Client: The target is dual specificity protein phosphatase 18: MTSLTSAFPTQFQQPSVNGLSQITRSLYISSGAAANNKLLLSSKQITTVINVSVEVVNTFYENIQYMQVPVADAPISCLYDFFDPIADHIHSVEMKEGRTLLHCAAGVSHSAALCLAYLMKYHAMSQLDAHTWTKFCRPII

The starting minibinder is: MMSKEEIEKEIEELQEKIIDLQEKIRKEDVSEKTKKKARELAKQFAELSDEEGVEEKEAKLKRLKELYKELQ

This is the structural model for those sequences.
């Protein structure tokens, strides 16, 4: 008789909906719900949270730096002024050996757009390549 | 011939390796030729499509693993 060690359900969950999607060594994107999961943030050693929403409330966990980009129900074009400052901030966190979680409410449009800006500026990706990579890492965008 | 589940597992494993490779290359003073090859690997890996059948994905994964090995 073979021993079974798994106690977990066999149903699959899409990790990108309920979890953190890793884009680079130092950058993750997610929904607001996942950003409120302290154990998940600790497991990925997140040191900075960038909240791209007005509706998701920051939890302000200890030893995590929080930044808010207060954009609600706005077209992505309203993010234009934030692309460079946010990309620079993600890069500065990486240079301090930290890890950034970038999220919005659903983790689909606004956080993805800022993620692309970072990849284009600091990873030398074209817009098409950054989008293709980000969508592969988080298919729901 | 691999199952769909085996292919998905190998994709997840290769994705982690490519992320680690990209970090290593950005931190090290490597040639532009090596940087270009690493970017090409990441681009081809990210172009794997859910519309492709298992056999097509398996063949592409084999080629991508060979490219990854060349960068080691």
């Amino acid at each position: 008789m073979t021993s079974l060690t798994s106690a977990f359900p066999t149903q699959f969950q899409q990790p990108s909906v309920n979890g953190l999607s890793q884009i680079t060594r130092s950058l993750y994107i997610s929904s607001g719900a996942a950003a409120n999961n302290k154990l998940l943030l600790s497991s990925k050693q997140i040191t900075t949270v960038i909240n791209v929403s007005v509706e998701v409330v920051n939890t302000f966990y200890e030893n995590i730096q929080y930044m808010q980009v207060p954009v609600a129900d706005a077209p992505i074009s309203c993010l234009y002024d934030f692309f460079d400052p946010i990309a620079d901030h993600i890069h500065s966190v990486e240079m301090k050996e930290g890890r950034t979680l970038l999220h919005c409410a659903a983790g689909v449009s606004h956080s993805a757009a800022l993620c692309l800006a970072y990849l284009m500026k600091y990873h030398a990706m074209s817009q098409l390549d950054a989008h293709t990579w980000t969508k592969f890492c988080r298919p729901i965008i | 011939m691999m199952s769909k589940e085996e292919i998905e597992k190998e994709i997840e494993e290769l994705q982690e390796k490519i992320i680690d490779l990209q970090e290593k290359i950005r931190k090290e003073d490597v040639s532009e030729k090596t940087k270009k090859k690493a970017r090409e690997l990441a681009k081809q890996f990210a172009e794997l499509s859910d519309e492709e059948g298992v056999e097509e994905k398996e063949a592409k994964l084999k080629r991508l693993k060979e490219l990854y090995k060349e960068l080691q």

Consultant: All the structures and binding outcomes here are computational predictions, and none has been measured.

Client: Is binding to the target diminished in the Q15Y mutant?

Consultant: Yes, it is predicted to be greatly diminished. Gln15, in the binder's first helix, rests against the target's Phe136. With tyrosine there, no reliable bound arrangement emerges. Two aromatic rings might seem natural partners, but a rigid ring may not fit where the flexible glutamine does. The starting design remains the incumbent.

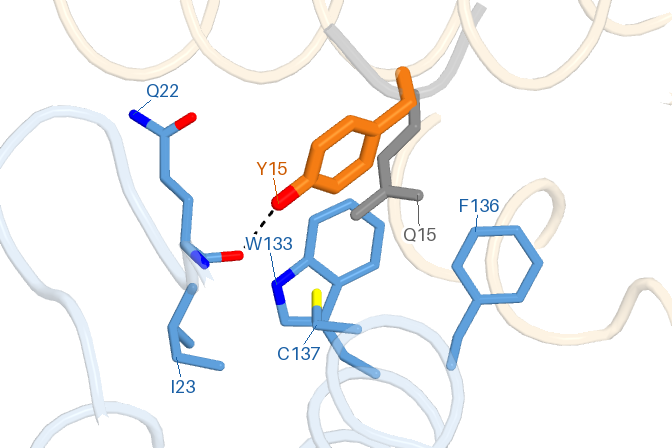
Q15Y near the target's Trp133, Phe136 and Cys137, with the old side chain in gray, the new one in orange and target residues in blue. The close-ups each come from a single predicted structure, whose polar contacts are dashed; the text follows the consensus of the predictions, so the two can differ.

Client: How does I19V look for binding?

Consultant: Very poor; predicted binding deteriorates sharply. The binder's Ile19, one turn further along, touches the target's Gln22, Thr24, Arg25 and Trp133. Valine is only one carbon smaller, yet the model can no longer place the binder with confidence. That suggests this position needs enough reach to cover the patch.

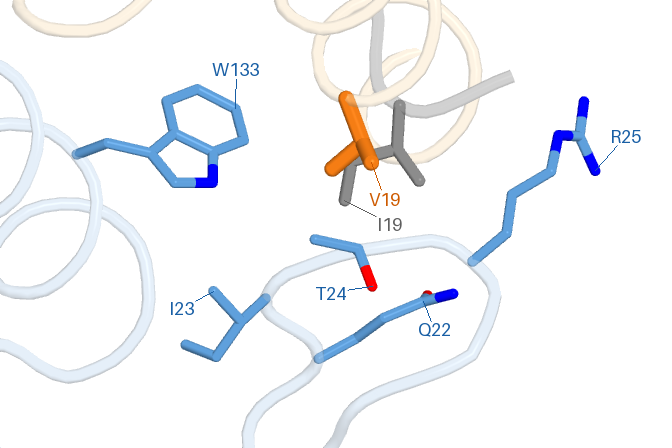
I19V beside the target's Gln22, Thr24, Arg25 and Trp133.

Client: Is binding lost with I19V/F45V?

Consultant: Yes, computed binding declines steeply. Besides shortening Ile19, this removes the ring of Phe45, which reaches from the binder's second helix to the target's Trp133 and Phe136. No dependable complex results. Since I19V does that by itself, the cost of F45V can't be judged here.

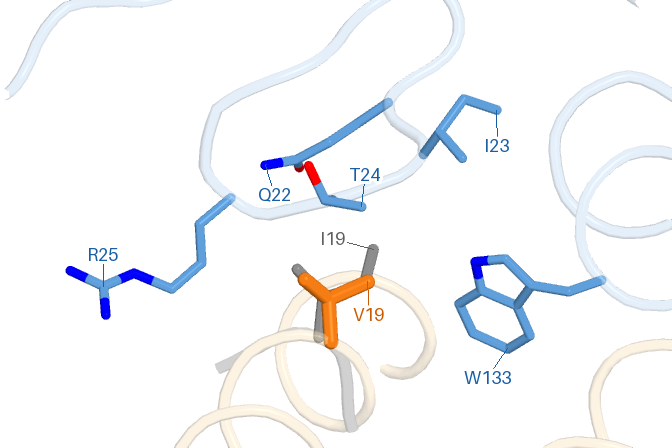
The I19V substitution of I19V/F45V, with the target's Gln22, Thr24, Arg25 and Trp133.

Client: Does Q15V diminish binding?

Consultant: Yes, severely, in the prediction. The binder's Gln15 lies against the target's Phe136, whereas the valine mutant has no convincing placement. Valine is shorter, branches next to the backbone and is less suited to a helix, and any of those could matter.

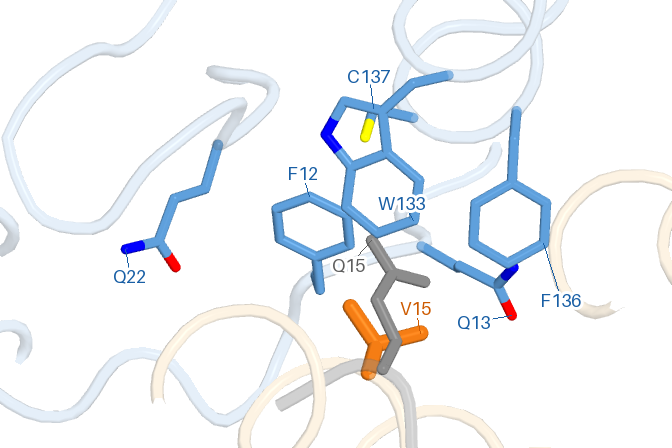
Q15V with the target's Gln22, Trp133, Phe136 and Cys137.

Client: What is the outlook for Q15L?

Consultant: Poor; modelled binding deteriorates, though less than with tyrosine or valine. Leucine touches the target's Trp133 in place of glutamine's partner, Phe136. Being closer to glutamine in shape may limit the damage, but extra hydrophobicity doesn't appear to be what this position needs.

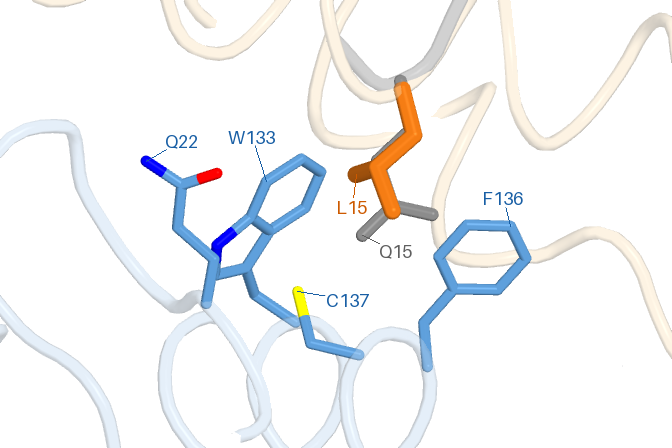
Q15L near the target's Trp133 and Phe136.

Client: Is binding lost with R26A/A46L?

Consultant: Yes, it is expected to fall a long way. The binder's Arg26, in the first helix, forms a salt bridge with the target's Glu94 and leans on His123. Ala46, in the second helix, nestles against the target's Thr132, Trp133 and Phe136. The mutant gives up a charge pair and adds bulk at a close contact, and its docking becomes uncertain. This pair alone can't apportion the blame.

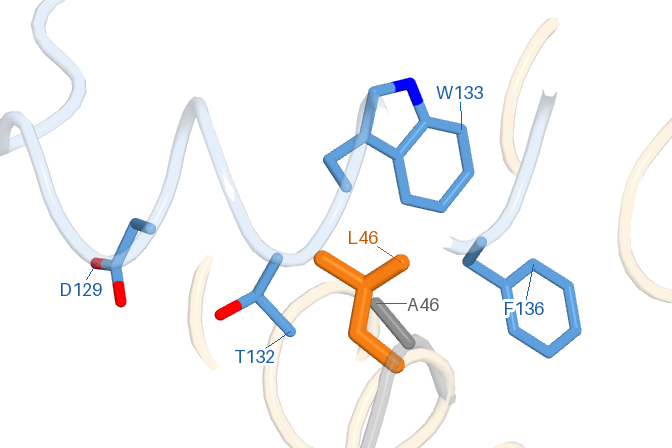
The A46L substitution of R26A/A46L, overlaid on the incumbent's pose beside the target's Thr132, Trp133 and Phe136.

Client: Is binding diminished in the F45N mutant?

Consultant: Yes, the predicted loss is large. The binder's Phe45 offers a broad nonpolar face to the target's Trp133 and Phe136. Asparagine is small and polar, and no trustworthy complex is found with it. I infer that those two target rings need a substantial hydrophobic partner.

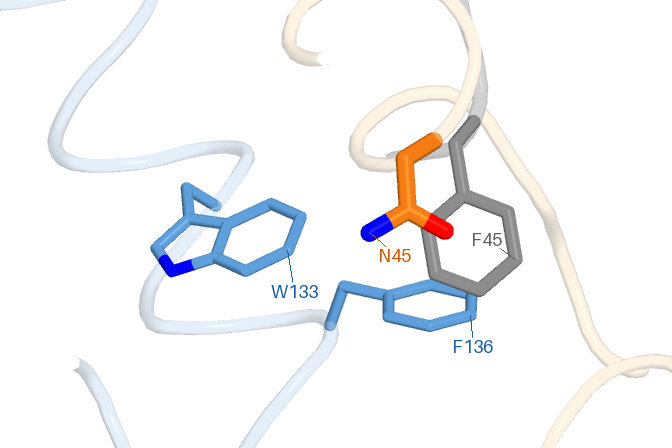
F45N overlaid on the incumbent's pose, with the target's Trp133 and Phe136.

Client: How does A42I look?

Consultant: Promising: predicted binding improves. Ala42, in the binder's second helix, only grazes the target's Trp133, while isoleucine sits firmly against it. The binder's Gln22 also comes into contact with that tryptophan. The larger nonpolar side chain probably fills spare room beside the ring. A42I is carried forward, and this mutant becomes the incumbent.

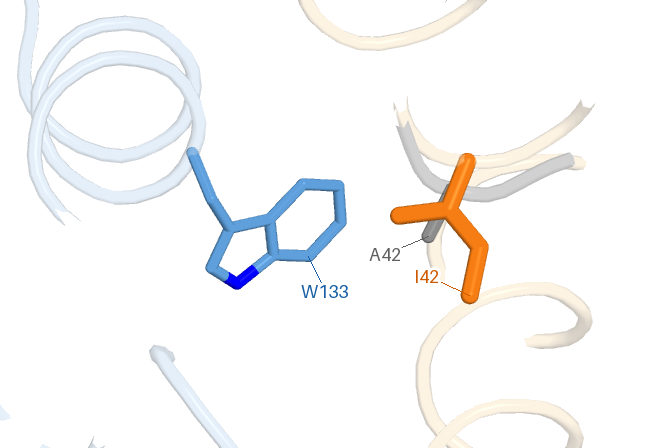
A42I beside the target's Trp133.

Client: Is binding lost with E47D?

Consultant: Yes, computed binding declines from the incumbent's level. Glu47, in the binder's second helix, just brushes the target's Thr132. Aspartate keeps the charge but makes no consistent contact with the target. So faint a contact hardly explains the result; aspartate's lower helix propensity may contribute.

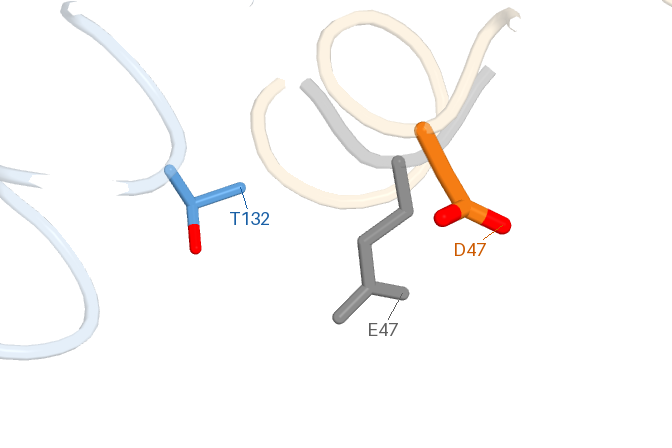
E47D near the target's Thr132.

Client: Does R26K diminish binding?

Consultant: No, it is predicted to enhance it. In the incumbent, the binder's Arg26 pairs with the target's Glu94, and both touches and hydrogen-bonds to His123. Lysine keeps the salt bridge and the His123 contact but drops the hydrogen bond. The contacts don't explain the gain, though they suggest that bond is dispensable. R26K joins A42I in the new incumbent.

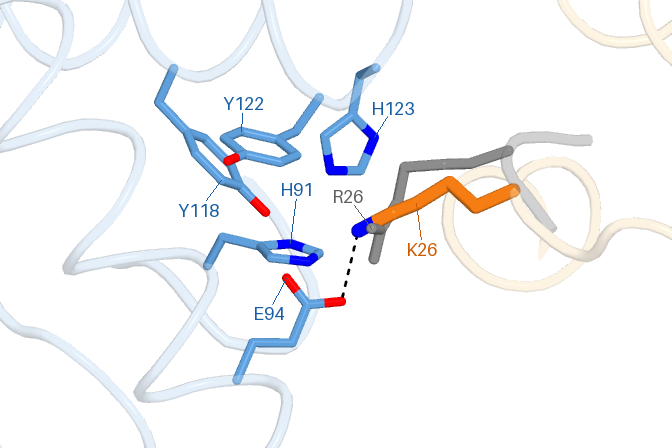
R26K with the target's His91, Glu94, Tyr122 and His123.

Client: What are the prospects for I42M?

Consultant: Very poor; modelled binding deteriorates markedly. The binder's Ile42 presses against the target's Trp133, but methionine merely skims that ring and Met125. With alanine also making little contact, the site seems to favor isoleucine's compact, branched bulk over either a stub or a long, flexible chain.

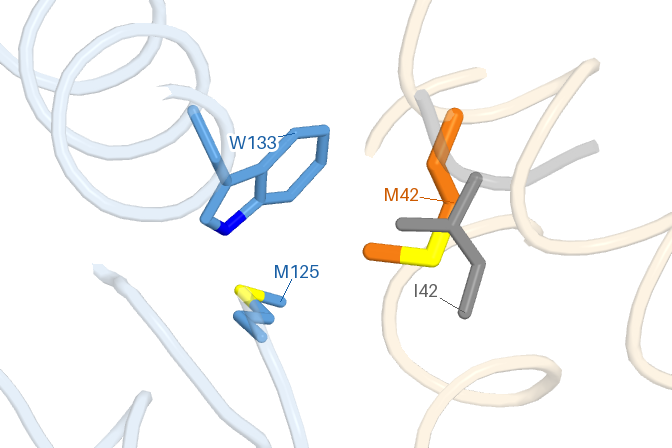
I42M beside the target's Met125 and Trp133.

Client: Is binding lost with A46L by itself?

Consultant: Yes, predicted binding drops heavily. The binder's Ala46 is tucked against the target's Thr132, Trp133 and Phe136, and leucine leaves the complex without a reliable arrangement. There is probably no room for more side chain. A46L could therefore account for the earlier R26A/A46L result, although the incumbent has changed since, and the effect of R26A stays unknown.

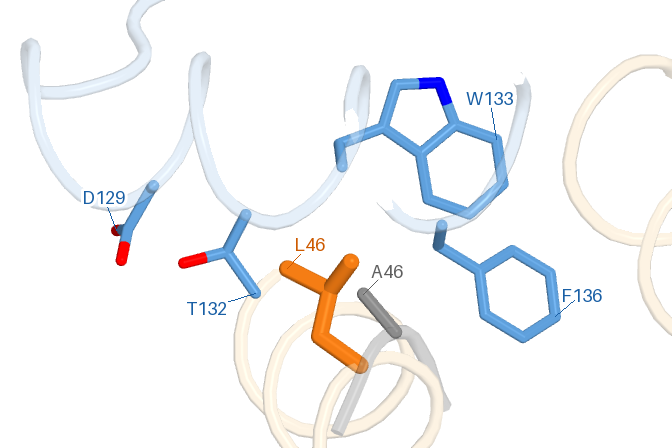
A46L overlaid on the incumbent's pose, with the target's Asp129, Thr132, Trp133 and Phe136.

Client: Is binding diminished in the Q22K mutant?

Consultant: Yes, greatly, according to the model. The binder's own Gln22, in its first helix, lies against the target's Trp133. With lysine, the binder finds no well-defined position. A longer side chain carrying a full charge may be hard to accommodate in the packing around that ring.

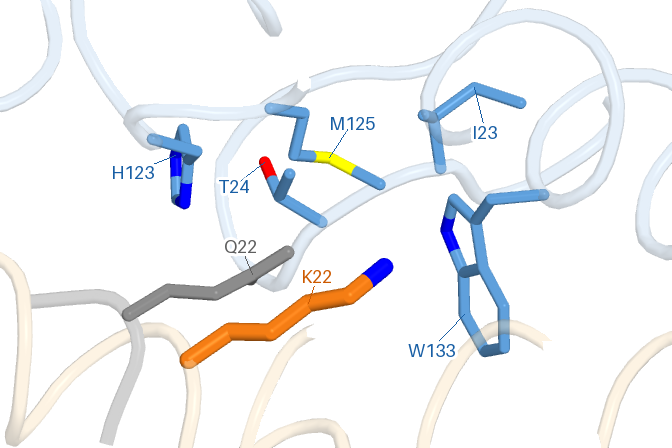
The binder's Q22K near the target's Thr24, His123, Met125 and Trp133.

Client: How does A46E look for binding?

Consultant: Very poor; expected binding deteriorates sharply. Glutamate replaces the methyl group that fits against the target's Thr132, Trp133 and Phe136, and no credible docking remains. Burying a charge near the target's Asp129 may add a penalty, but uncharged leucine fares badly too, so size is the simpler explanation.

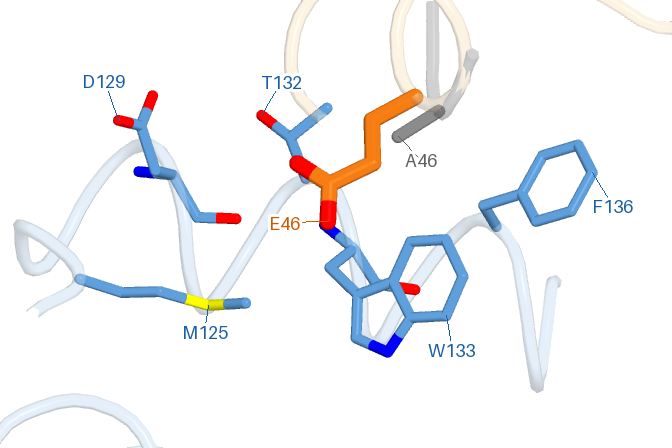
A46E overlaid on the incumbent's pose, with the target's Asp129, Thr132, Trp133 and Phe136.

Client: Is binding lost with E12N/I19Y?

Consultant: No, the prediction is a gain. Position 12, in the binder's first helix, has no steady contact with the target as either glutamate or asparagine. The incumbent's Ile19 touches the target's Gln22, Thr24 and Arg25. Tyrosine keeps those, adds Ile23 and Trp133, and hydrogen-bonds to the backbone of the target's Gln22. The binder's Asp20 also regains a salt bridge with the target's Arg25 that the starting design has.

A broad ring with a hydroxyl tip plausibly suits this mix of strand backbone and nonpolar surface. Still, neither substitution is tested alone, so the credit belongs to the pair. Both enter the new incumbent.

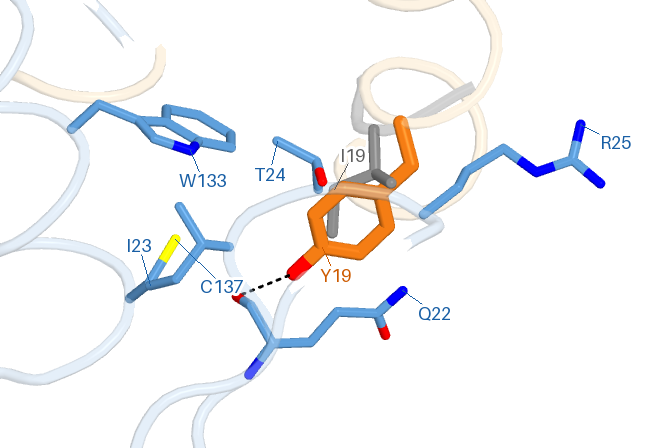
The I19Y substitution of E12N/I19Y, with the target's Gln22, Ile23, Thr24, Arg25 and Trp133.

Client: Does Q22N diminish binding?

Consultant: Yes, predicted binding is much diminished. Like glutamine, asparagine at the binder's position 22 touches the target's Trp133, but the whole binder shifts. Its Ile18 leaves Trp133, and its Tyr19 loses both the backbone hydrogen bond and the contact with the target's Arg25. Both now meet the target's Phe136, whose backbone gains a hydrogen bond from the binder's Gln15, evidently without making up the loss. Taken with lysine, this suggests that glutamine's length helps seat the helix.

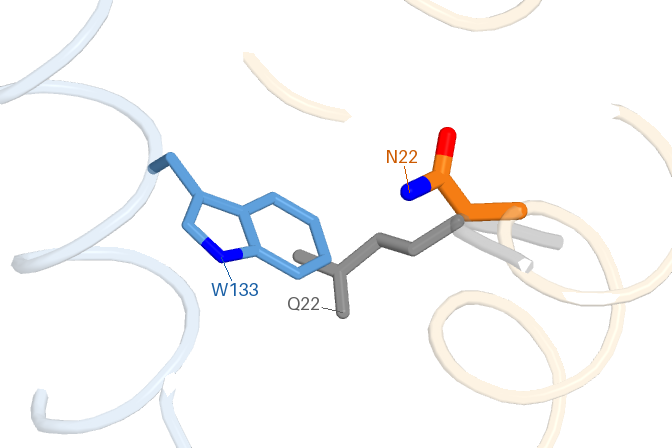
The binder's Q22N beside the target's Trp133, with the earlier binder overlaid on the new pose.

Client: How does Q15I look?

Consultant: Very poor; computed binding deteriorates steeply. Isoleucine scarcely reaches the target's Phe136, where the binder's Gln15 makes full contact, and the binder moves. Its Tyr19 loses the target's Trp133, while its Gln22 picks up the target's Thr24, His123 and a hydrogen bond to the Ile23 backbone. Glutamine outperforms tyrosine, valine, leucine and isoleucine, perhaps because a slender, polar-tipped chain fits here best.

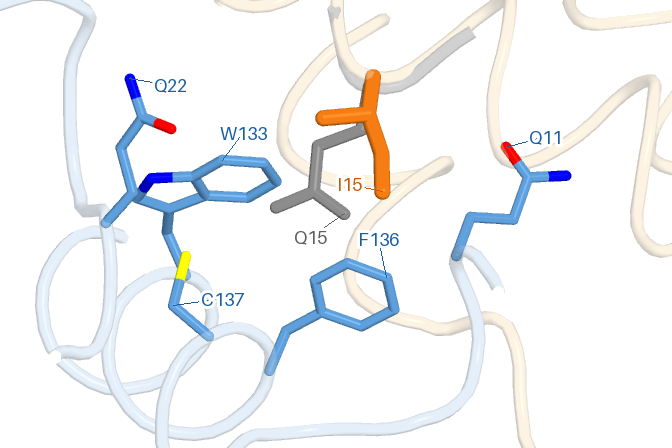
Q15I with the target's Gln22, Trp133, Phe136 and Cys137.

Client: Is binding lost with I11W/Y19K?

Consultant: Yes, the model shows a large decline. Ile11, in the binder's first helix, only grazes the target's Phe136, and tryptophan adds considerable bulk there. Lysine removes the binder's Tyr19 ring, with its broad contact and backbone hydrogen bond, and would put a positive charge near the target's Arg25. The mutant has no dependable bound position, and either substitution could be responsible.

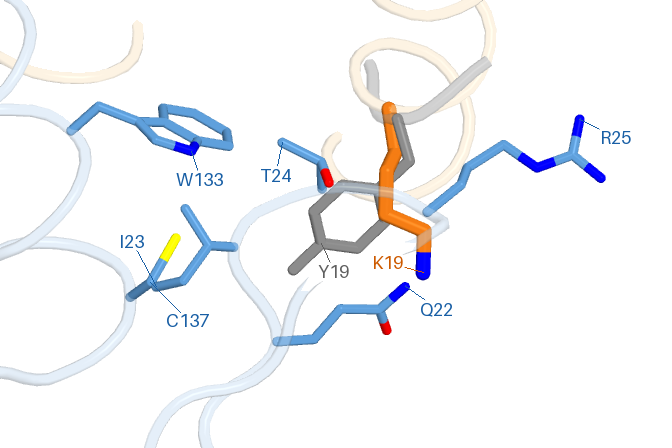
The Y19K substitution of I11W/Y19K, overlaid on the incumbent's pose with the target's Gln22, Thr24, Arg25 and Trp133.

Client: Is binding diminished in the E16L/F45L mutant?

Consultant: Yes, it is expected to be far weaker. Glu16, in the binder's first helix, makes only glancing contact with the target's Gln22, while Phe45 lies against the target's Trp133 and Phe136. With leucine at both, the complex can't be placed reliably. Losing the ring is a plausible cause, given F45N, but this pair doesn't isolate it.

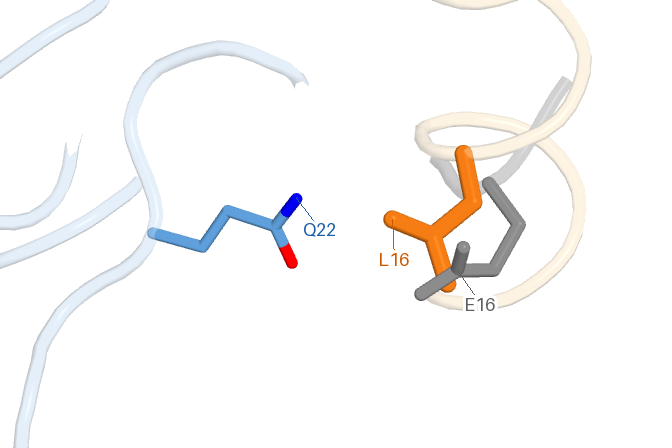
The E16L substitution of E16L/F45L, overlaid on the incumbent's pose near the target's Gln22.

Client: Which design comes out best overall?

Consultant: The incumbent carrying E12N/I19Y/R26K/A42I. It is predicted to bind far better than the starting design, and its interface is modelled with confidence.

Its sequence is: MMSKEEIEKEINELQEKIYDLQEKIKKEDVSEKTKKKARELIKQFAELSDEEGVEEKEAKLKRLKELYKELQ

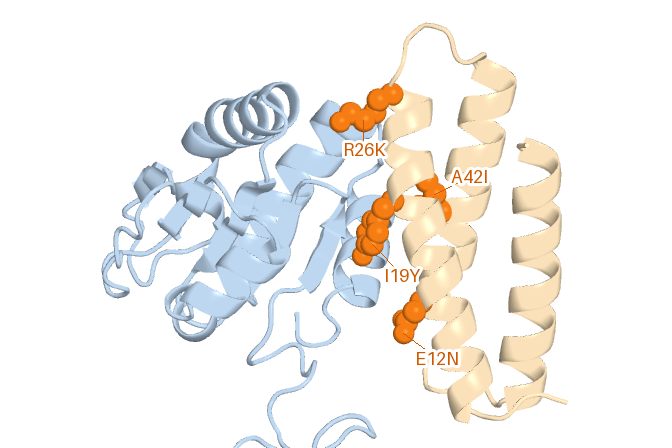
The whole final complex, with the target in pale blue, the binder in pale orange and the side chains that differ from the start as orange spheres.

Client: What does this target want from a binder?

Consultant: The predictions favor two helices fitted closely around the target's Trp133 and Phe136. The binder's Ile18, Tyr19, Gln22, Ile42, Phe45 and Ala46 all meet Trp133, while its Gln15 and Phe45 cover Phe136. Shape seems to count as much as hydrophobicity: a branched nonpolar side chain at 42, an aromatic ring at 45, a very small residue at 46, and glutamine at both 15 and 22.

At 19 they favor tyrosine, alongside Asn12, spreading over the target's strand from Gln22 to Thr24 and hydrogen-bonding to its backbone. Opposite charges pair up around this core, the binder's Asp20 with the target's Arg25 and the binder's Lys26 with the target's Glu94. At 26, lysine is preferred to arginine.

The predictions argue against enlarging position 46, shortening 19 or 47, making 45 small and polar, putting methionine at 42, swapping Gln15 for a hydrophobic residue, or using lysine or asparagine at 22. Even a single carbon less, as in I19V or Q22N, can cost much of the predicted binding.